The chemical problem at this site was how to cover a hydrophobic patch on a set of helices while also accommodating the amides and charged side chains around it. The target was a DUF2624 domain-containing protein from Bacillaceae.

Target sequence: MNPIVRQMVNQKIRNLTVKELIKLGRENNISLTVKQATAVLNILQDQPFDIGNKNIVLNVNNQLKQLDPALYKKARQLLKPYESYLDYSLD

The starting design was a 92-residue minibinder: MSKNFSEEEKKELRHRLYIGAVGSALFKTGKWRDEEVFKEVIDKFEDFLNNPALQSEEGLIKFIMEVLDMSEEDAKEILEEEKELLEKELNN

Backbone model:
Amino acid sequence: MNPIVRQMVNQKIRNLTVKELIKLGRENNISLTVKQATAVLNILQDQPFDIGNKNIVLNVNNQLKQLDPALYKKARQLLKPYESYLDYSLD
Amino acid sequence: MSKNFSEEEKKELRHRLYIGAVGSALFKTGKWRDEEVFKEVIDKFEDFLNNPALQSEEGLIKFIMEVLDMSEEDAKEILEEEKELLEKELNN
């Protein structure tokens, strides 16, 4: 994975706010309550997130799926075209 | 910023600031969602990071304005926000 892209994504996820996440959802037809967005960010930010580490991303995906399967499905569909930047498969 | 950082640590902190600012600009403009635009921005940003003559806050603002099509005011705001985030990380 491109090391600049890896660091850029990791830095953005680390500093993502509830307000930014709700706005992103709204722009993509995903309605998030403050409670939902907070729970998602807790999962993303409770551990050192690294988009380049398959095991960390799989663990985050499992936690998001357990939190809200419908939300997880929508997020996966939204981000599917960008999975080509990964050195690994999430399937 | 701590005056006790080595020159290598200072370079790393500058690159973290630049990466954060360009990432924030890509996010706020939505340009990350266009794969060809995203690739072009990353390629140009790699050139910026490899050219010491361009590397300054002024050079970064110019990069964000010209490559990501942002106003000077918006580019400066992004840079200030990223400085605050970096200071927060260093003080924790």

Every structure and binding verdict here came from computation, not experiment. Each round was built on and compared with the best design so far, the reference. Residues are the binder's unless marked as the target's.

## Round 1: positions 19, 42, 45 and 85

The variant with Ile19 to Tyr, Ile42 to Phe, Phe45 to Val and Leu85 to Thr was predicted to bind far worse. Ile19 in helix 1 and Ile42 and Phe45 in helix 2 had converged on target Met8, while Leu85 in helix 4 met target Asn15. Reshaping that cluster may have spoiled its fit, but no reliable pose emerged to check.

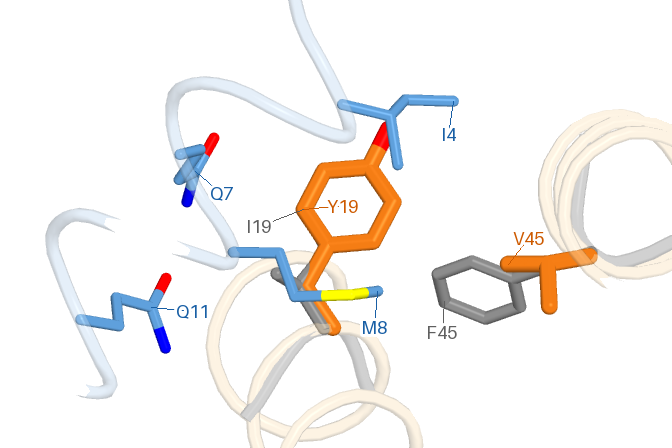
Ile19 to Tyr and Phe45 to Val are overlaid on the reference pose, old side chains gray, new ones orange, and target Ile4, Gln7, Met8 and Gln11 blue. Throughout, dashed lines are the polar contacts of just the one model drawn; a bond that most other predictions lack is treated as absent in the text.

## Round 2: positions 27, 38, 45 and 49

The changes were Phe27 to Glu, Phe38 to Gly, Phe45 to Glu and Leu49 to Lys, and predicted binding declined steeply. The original side chains had covered target Ile4, Val5, Met8, Lys12, Leu24 and Tyr85. Charges and glycine were presumably poor cover for so much nonpolar surface, though this variant could not be placed confidently either.

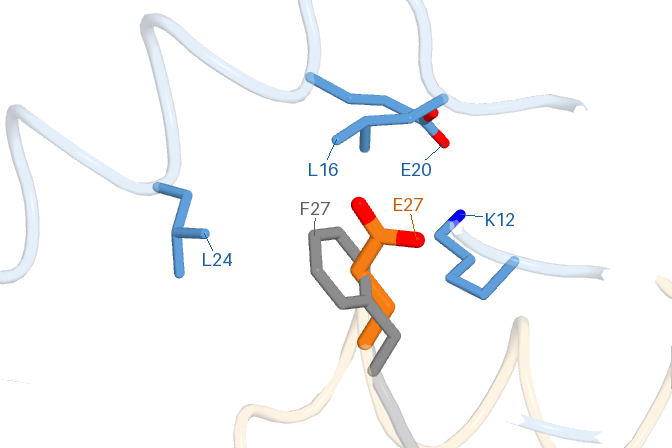
Phe27 to Glu is overlaid on the reference pose beside target Lys12, Leu16, Glu20 and Leu24.

## Round 3: positions 26 and 33

Calculations indicated that Leu26 to Phe with Arg33 to Leu disfavored complex formation. Position 26 touched target Met8 either way. In the loop, Leu33 kept the backbone hydrogen bond to target Tyr82 but traded a hydrogen bond with target Asn28 for contact with target Leu78, possibly a poor exchange.

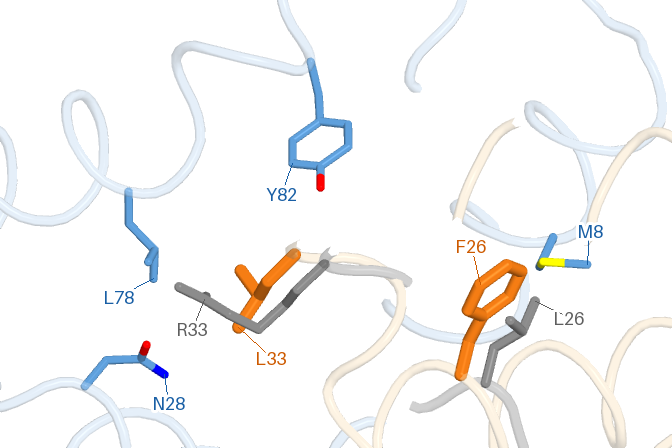
Arg33 to Leu and Leu26 to Phe appear with target Met8, Asn28, Leu78 and Tyr82.

## Round 4: positions 46 and 85

For Glu46 to Leu with Leu85 to Ser, predicted binding was down. Leu46 still lay against target Ile4 but could not hydrogen-bond to target Asn2, while Ser85 replaced packing on target Asn15 with a hydrogen bond. Either change could have been responsible.

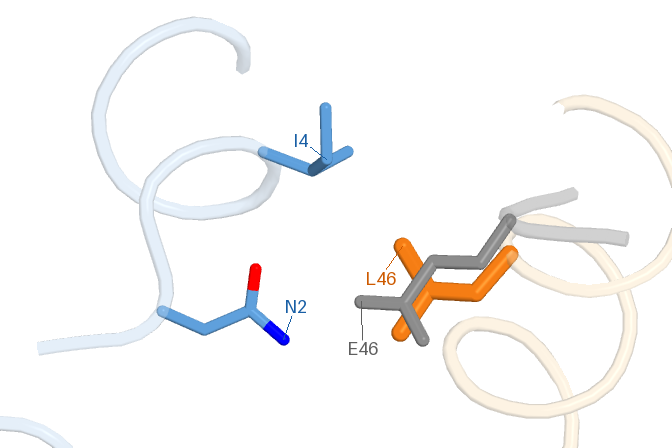
Glu46 to Leu is shown with target Asn2 and Ile4.

## Round 5: positions 19 and 79

The Ile19 to Ala, Leu79 to Val variant was modelled as binding far worse. Ala19 reached target Gln7 but no longer target Met8, and Arg16 lost its backbone hydrogen bond to target Gln11. Position 79 made no lasting target contact, so the shortened side chain at 19 was the likelier cause.

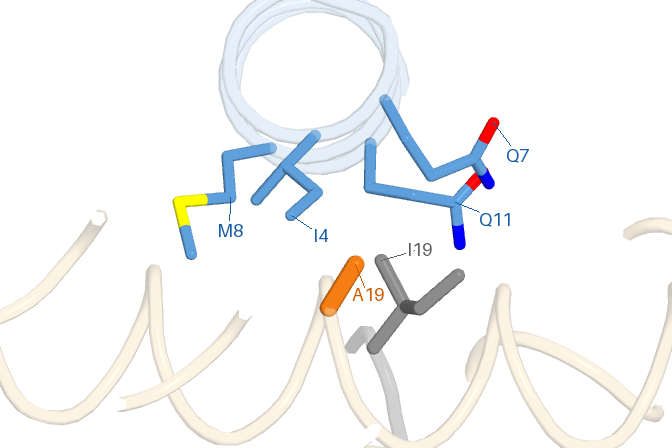
Ile19 to Ala is shown with target Ile4, Gln7, Met8 and Gln11.

## Round 6: positions 15 and 45

Changing His15 to Arg and Phe45 to Leu improved predicted binding, and both were carried forward. Arg15 grazed target Ile4 and Gln7, where histidine had made no stable contact. Leu45 kept target Ile4 but released target Met8. Elsewhere, Ile19 gained target Ile4 and Glu46 lost its bond to target Asn2. Arginine's reach or a better-seated hydrophobic cluster might explain the gain.

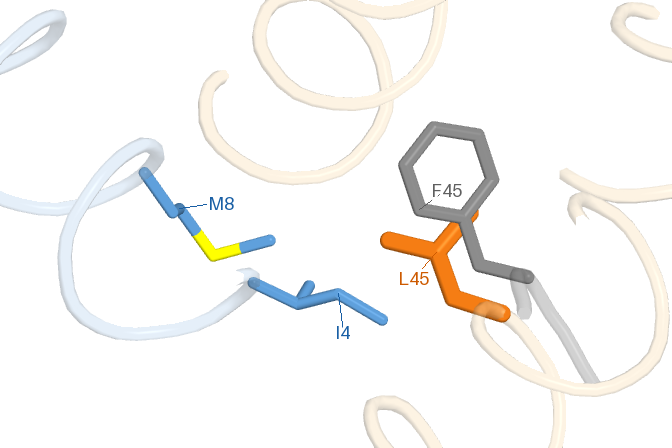
Phe45 to Leu appears beside target Ile4 and Met8.

## Round 7: positions 42 and 89

Ile42 to Met with Glu89 to Ser was computed to be roughly neutral and was not kept. Met42 added target Ile4 to its existing partners, target Val5 and Met8, while Ser89 gave up the salt bridge to target Arg14. The effects may have cancelled, or both been small.

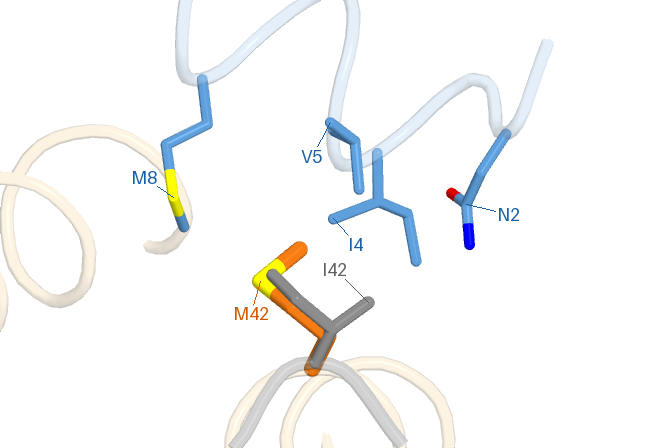
Ile42 to Met is shown with target Asn2, Ile4, Val5 and Met8.

## Round 8: position 27

For Phe27 to Leu alone, predicted binding was up, giving a new reference. The ring had touched target Lys12, Leu16, Glu20 and Leu24, whereas leucine kept only target Lys12, and Trp32 also lost target Leu24. However, Arg16 now rested on target Gln11 and Ile42 on target Ile4, suggesting that less bulk let the helices settle better.

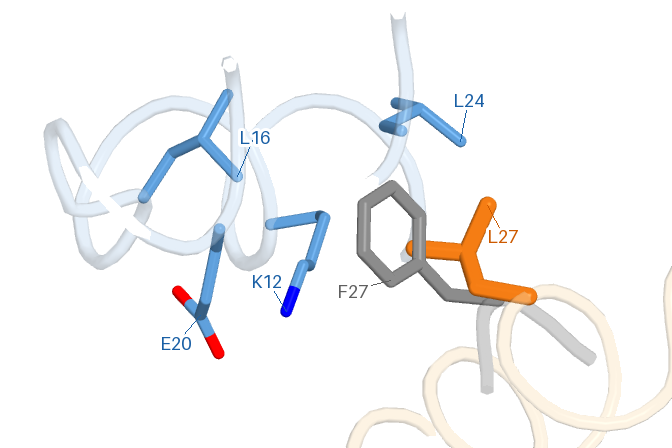
Phe27 to Leu appears with target Lys12, Leu16, Glu20 and Leu24.

## Round 9: positions 19 and 41

The Ile19 to Ala, Val41 to Leu variant was predicted to bind much worse. Ile19 had spanned target Ile4, Gln7 and Met8, and alanine scarcely reached the methionine. Arg15 and Arg16 lost their hydrogen bonds to target Gln7 and Gln11. With position 41 off the interface, this suggested that Ile19 also supported its polar neighbors.

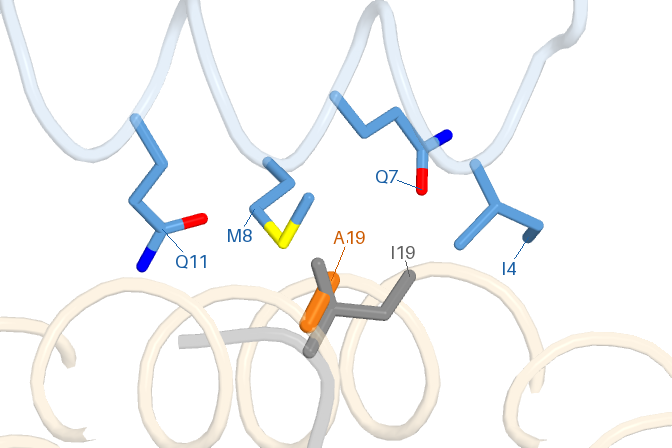
Ile19 to Ala is drawn beside target Ile4, Gln7, Met8 and Gln11.

## Round 10: positions 19 and 85

The changes were Ile19 to Trp and Leu85 to His, and computed binding fell sharply. Trp19 retained only target Met8, the pose shifted, and the same arginine hydrogen bonds disappeared. His85 gained hydrogen bonds to target Glu20 and the backbone of target Asn15. The indole was probably too large for isoleucine's space.

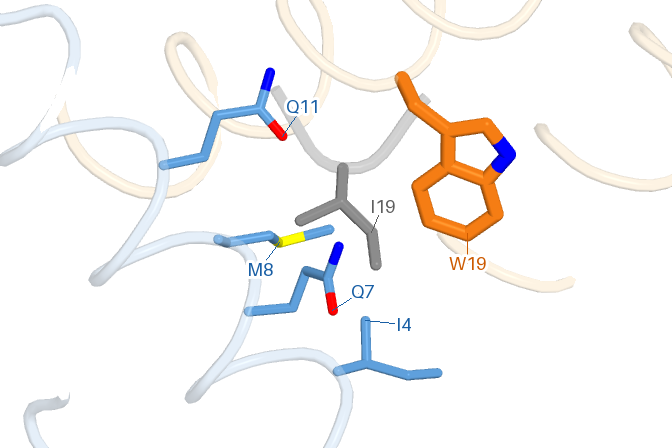
Ile19 to Trp is shown with target Ile4, Gln7, Met8 and Gln11.

## Round 11: positions 15, 33, 85 and 89

Calculations indicated that Arg15 to His, Arg33 to Val, Leu85 to Ser and Glu89 to Asn together disfavored binding. Hydrogen bonds to target Gln7 and Asn28 vanished, as did the salt bridge to target Arg14. Ser85 and Asn89 both hydrogen-bonded to target Asn15, apparently without compensating for the longer charged side chains.

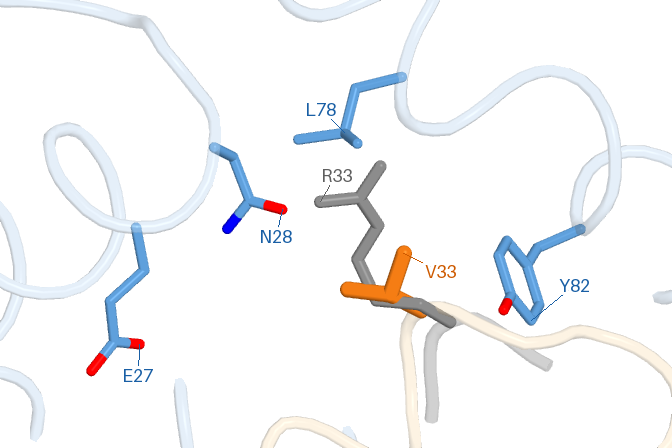
Arg33 to Val appears with target Glu27, Asn28, Leu78 and Tyr82.

## Round 12: positions 19, 32, 33 and 89

For Ile19 to Ala, Trp32 to Asn, Arg33 to Lys and Glu89 to Lys, predicted binding was far down. Trp32 had covered target Leu78, Leu79 and Tyr82, but Asn32, like Ala19, only skimmed the surface. Lys33 still bonded to target Asn28, while Lys89 could not pair with target Arg14. Lost hydrophobic burial probably contributed.

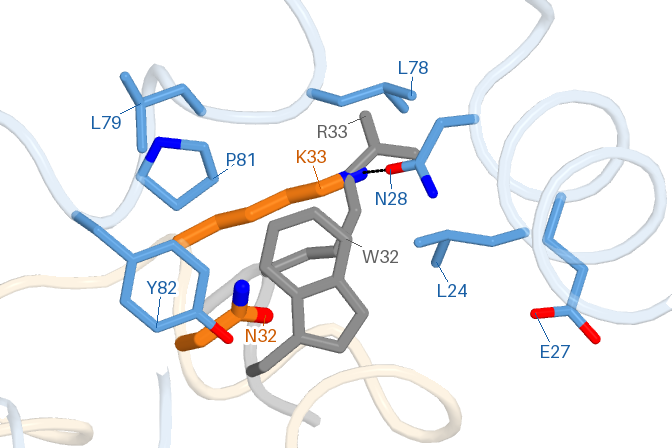
Trp32 to Asn and Arg33 to Lys appear with target Leu24, Glu27, Asn28, Leu78, Leu79, Pro81 and Tyr82.

## Round 13: positions 5 and 33

The Phe5 to Tyr, Arg33 to Lys variant was predicted to bind about as well, so the reference stood. Position 5 stayed off the interface. Lys33 lost the hydrogen bond to target Asn28 but still lay against it and kept the backbone bond to target Tyr82, suggesting that the Asn28 bond itself was dispensable.

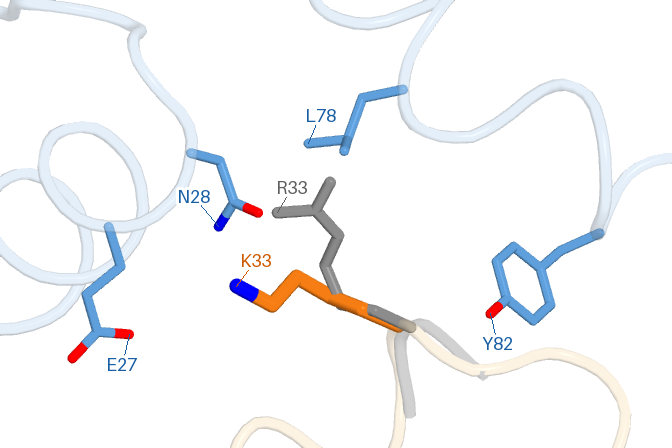
Arg33 to Lys is shown with target Glu27, Asn28, Leu78 and Tyr82.

## Round 14: position 12

Changing Glu12 to Leu left modelled binding essentially unchanged, and it was not kept. This helix 1 glutamate had only brushed target Gln7, and leucine found no lasting partner, so little seemed at stake.

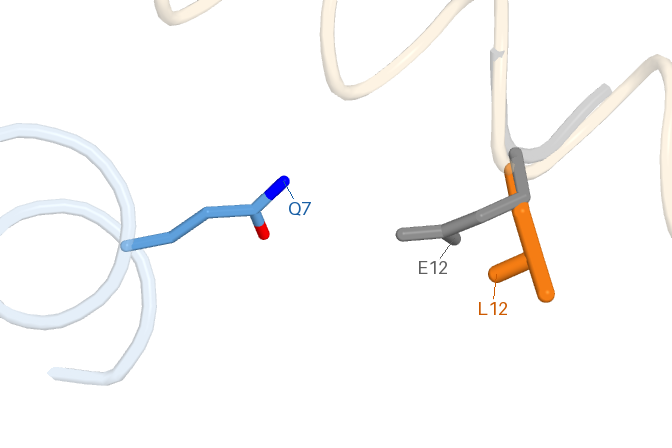
Glu12 to Leu appears near target Gln7.

## Round 15: position 24

Ser24 to Asp was calculated to be about neutral toward complex formation and was set aside. Serine had hardly touched target Lys12, whereas aspartate formed a salt bridge with it. Repulsion from nearby target Glu20, or the cost of desolvating the charges, may have offset that.

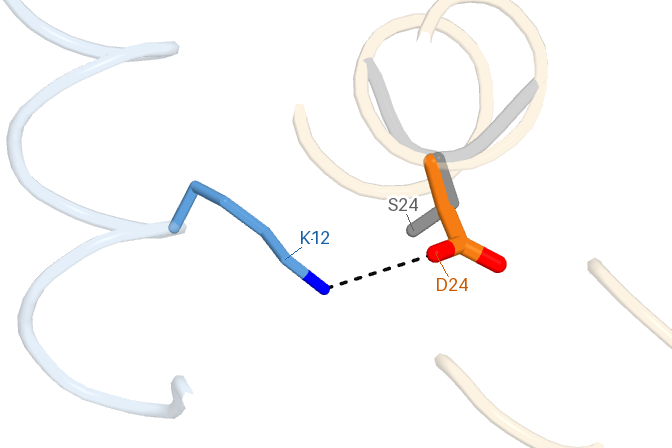
Ser24 to Asp is shown with target Lys12.

## Round 16: positions 24, 35, 82 and 85

For Ser24 to Asp, Glu35 to Pro, Glu82 to Asn and Leu85 to Ile, predicted binding was up, and all four entered the reference. Asp24 bridged to target Lys12, now without target Glu20 close by. Pro35 kept target Tyr82 but left target Pro81, Asn82 dropped a faint contact with target Gln11, and Ile85 stayed on target Asn15. Trp32 gained target Asn28. Proline might have steadied the start of helix 2, but no single change could be credited.

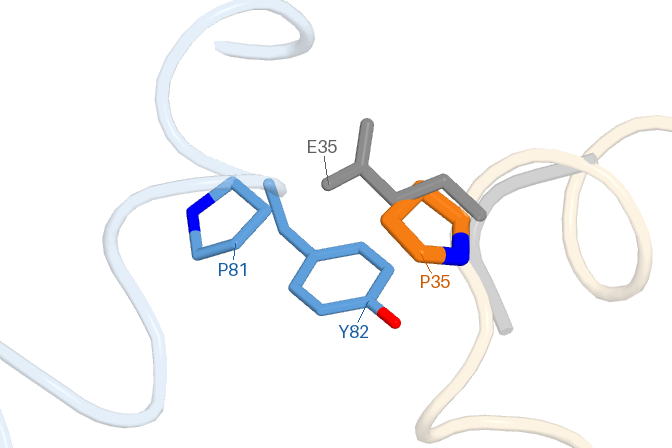
Glu35 to Pro appears beside target Pro81 and Tyr82.

## Round 17: positions 16, 27, 32 and 35

The variant with Arg16 to Phe, Leu27 to Phe, Trp32 to Ser and Pro35 to Glu was predicted to bind far worse. Position 16 moved from target Gln11 to target Gln7, and Phe27 reached target Met8 and Tyr82. Ser32 hydrogen-bonded to that tyrosine, but the packing from Trp32 and Pro35 was gone, along with Asp24's salt bridge. The new contacts apparently could not replace these.

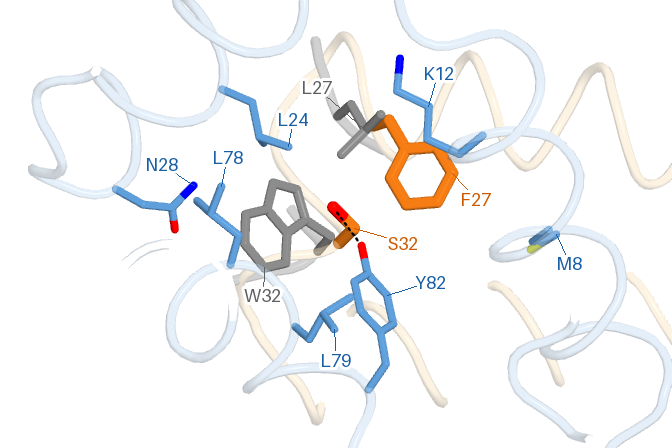
Leu27 to Phe and Trp32 to Ser appear with target Met8, Lys12, Leu24, Asn28, Leu78, Leu79 and Tyr82.

## What the predictions favored

The best design came from round 16, retained the changes from rounds 6 and 8, and was predicted to bind far better than the start.

Final sequence: MSKNFSEEEKKELRRRLYIGAVGDALLKTGKWRDPEVFKEVIDKLEDFLNNPALQSEEGLIKFIMEVLDMSEEDAKEILEENKEILEKELNN

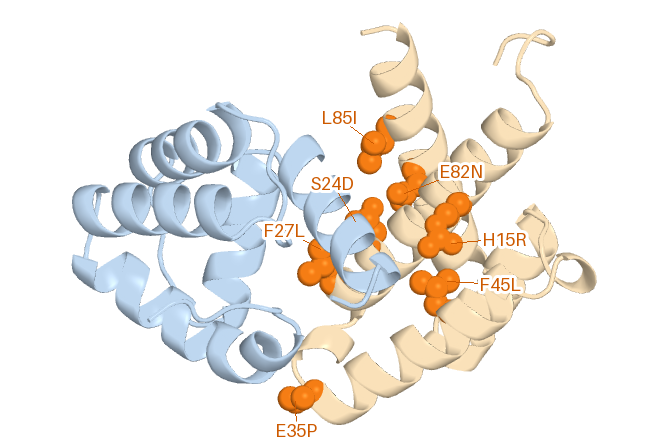
The final complex shows the target in pale blue and the binder in pale orange, with side chains that differ from the start as orange spheres.

The predictions favored a closely fitted hydrophobic face over target Ile4, Val5 and Met8, supplied by Ile19, Leu26, Phe38, Ile42, Leu45 and Leu49. Position 19 appeared to need a medium aliphatic side chain, since every variant with alanine or an aromatic there fared far worse, though always alongside other changes. At position 27, leucine beat phenylalanine in a direct comparison.

Around target Leu78 and Tyr82, the favored arrangement was a large aromatic at 32 and a long basic residue at 33. Polar partners completed the rim: Arg15 for target Gln7, the Arg16 backbone for target Gln11, Asp24 for target Lys12 and Glu89 for target Arg14. An added salt bridge alone brought no predicted gain. The models argued against putting charges or glycine in the hydrophobic face, resizing Ile19, or shrinking Trp32 to a small polar residue.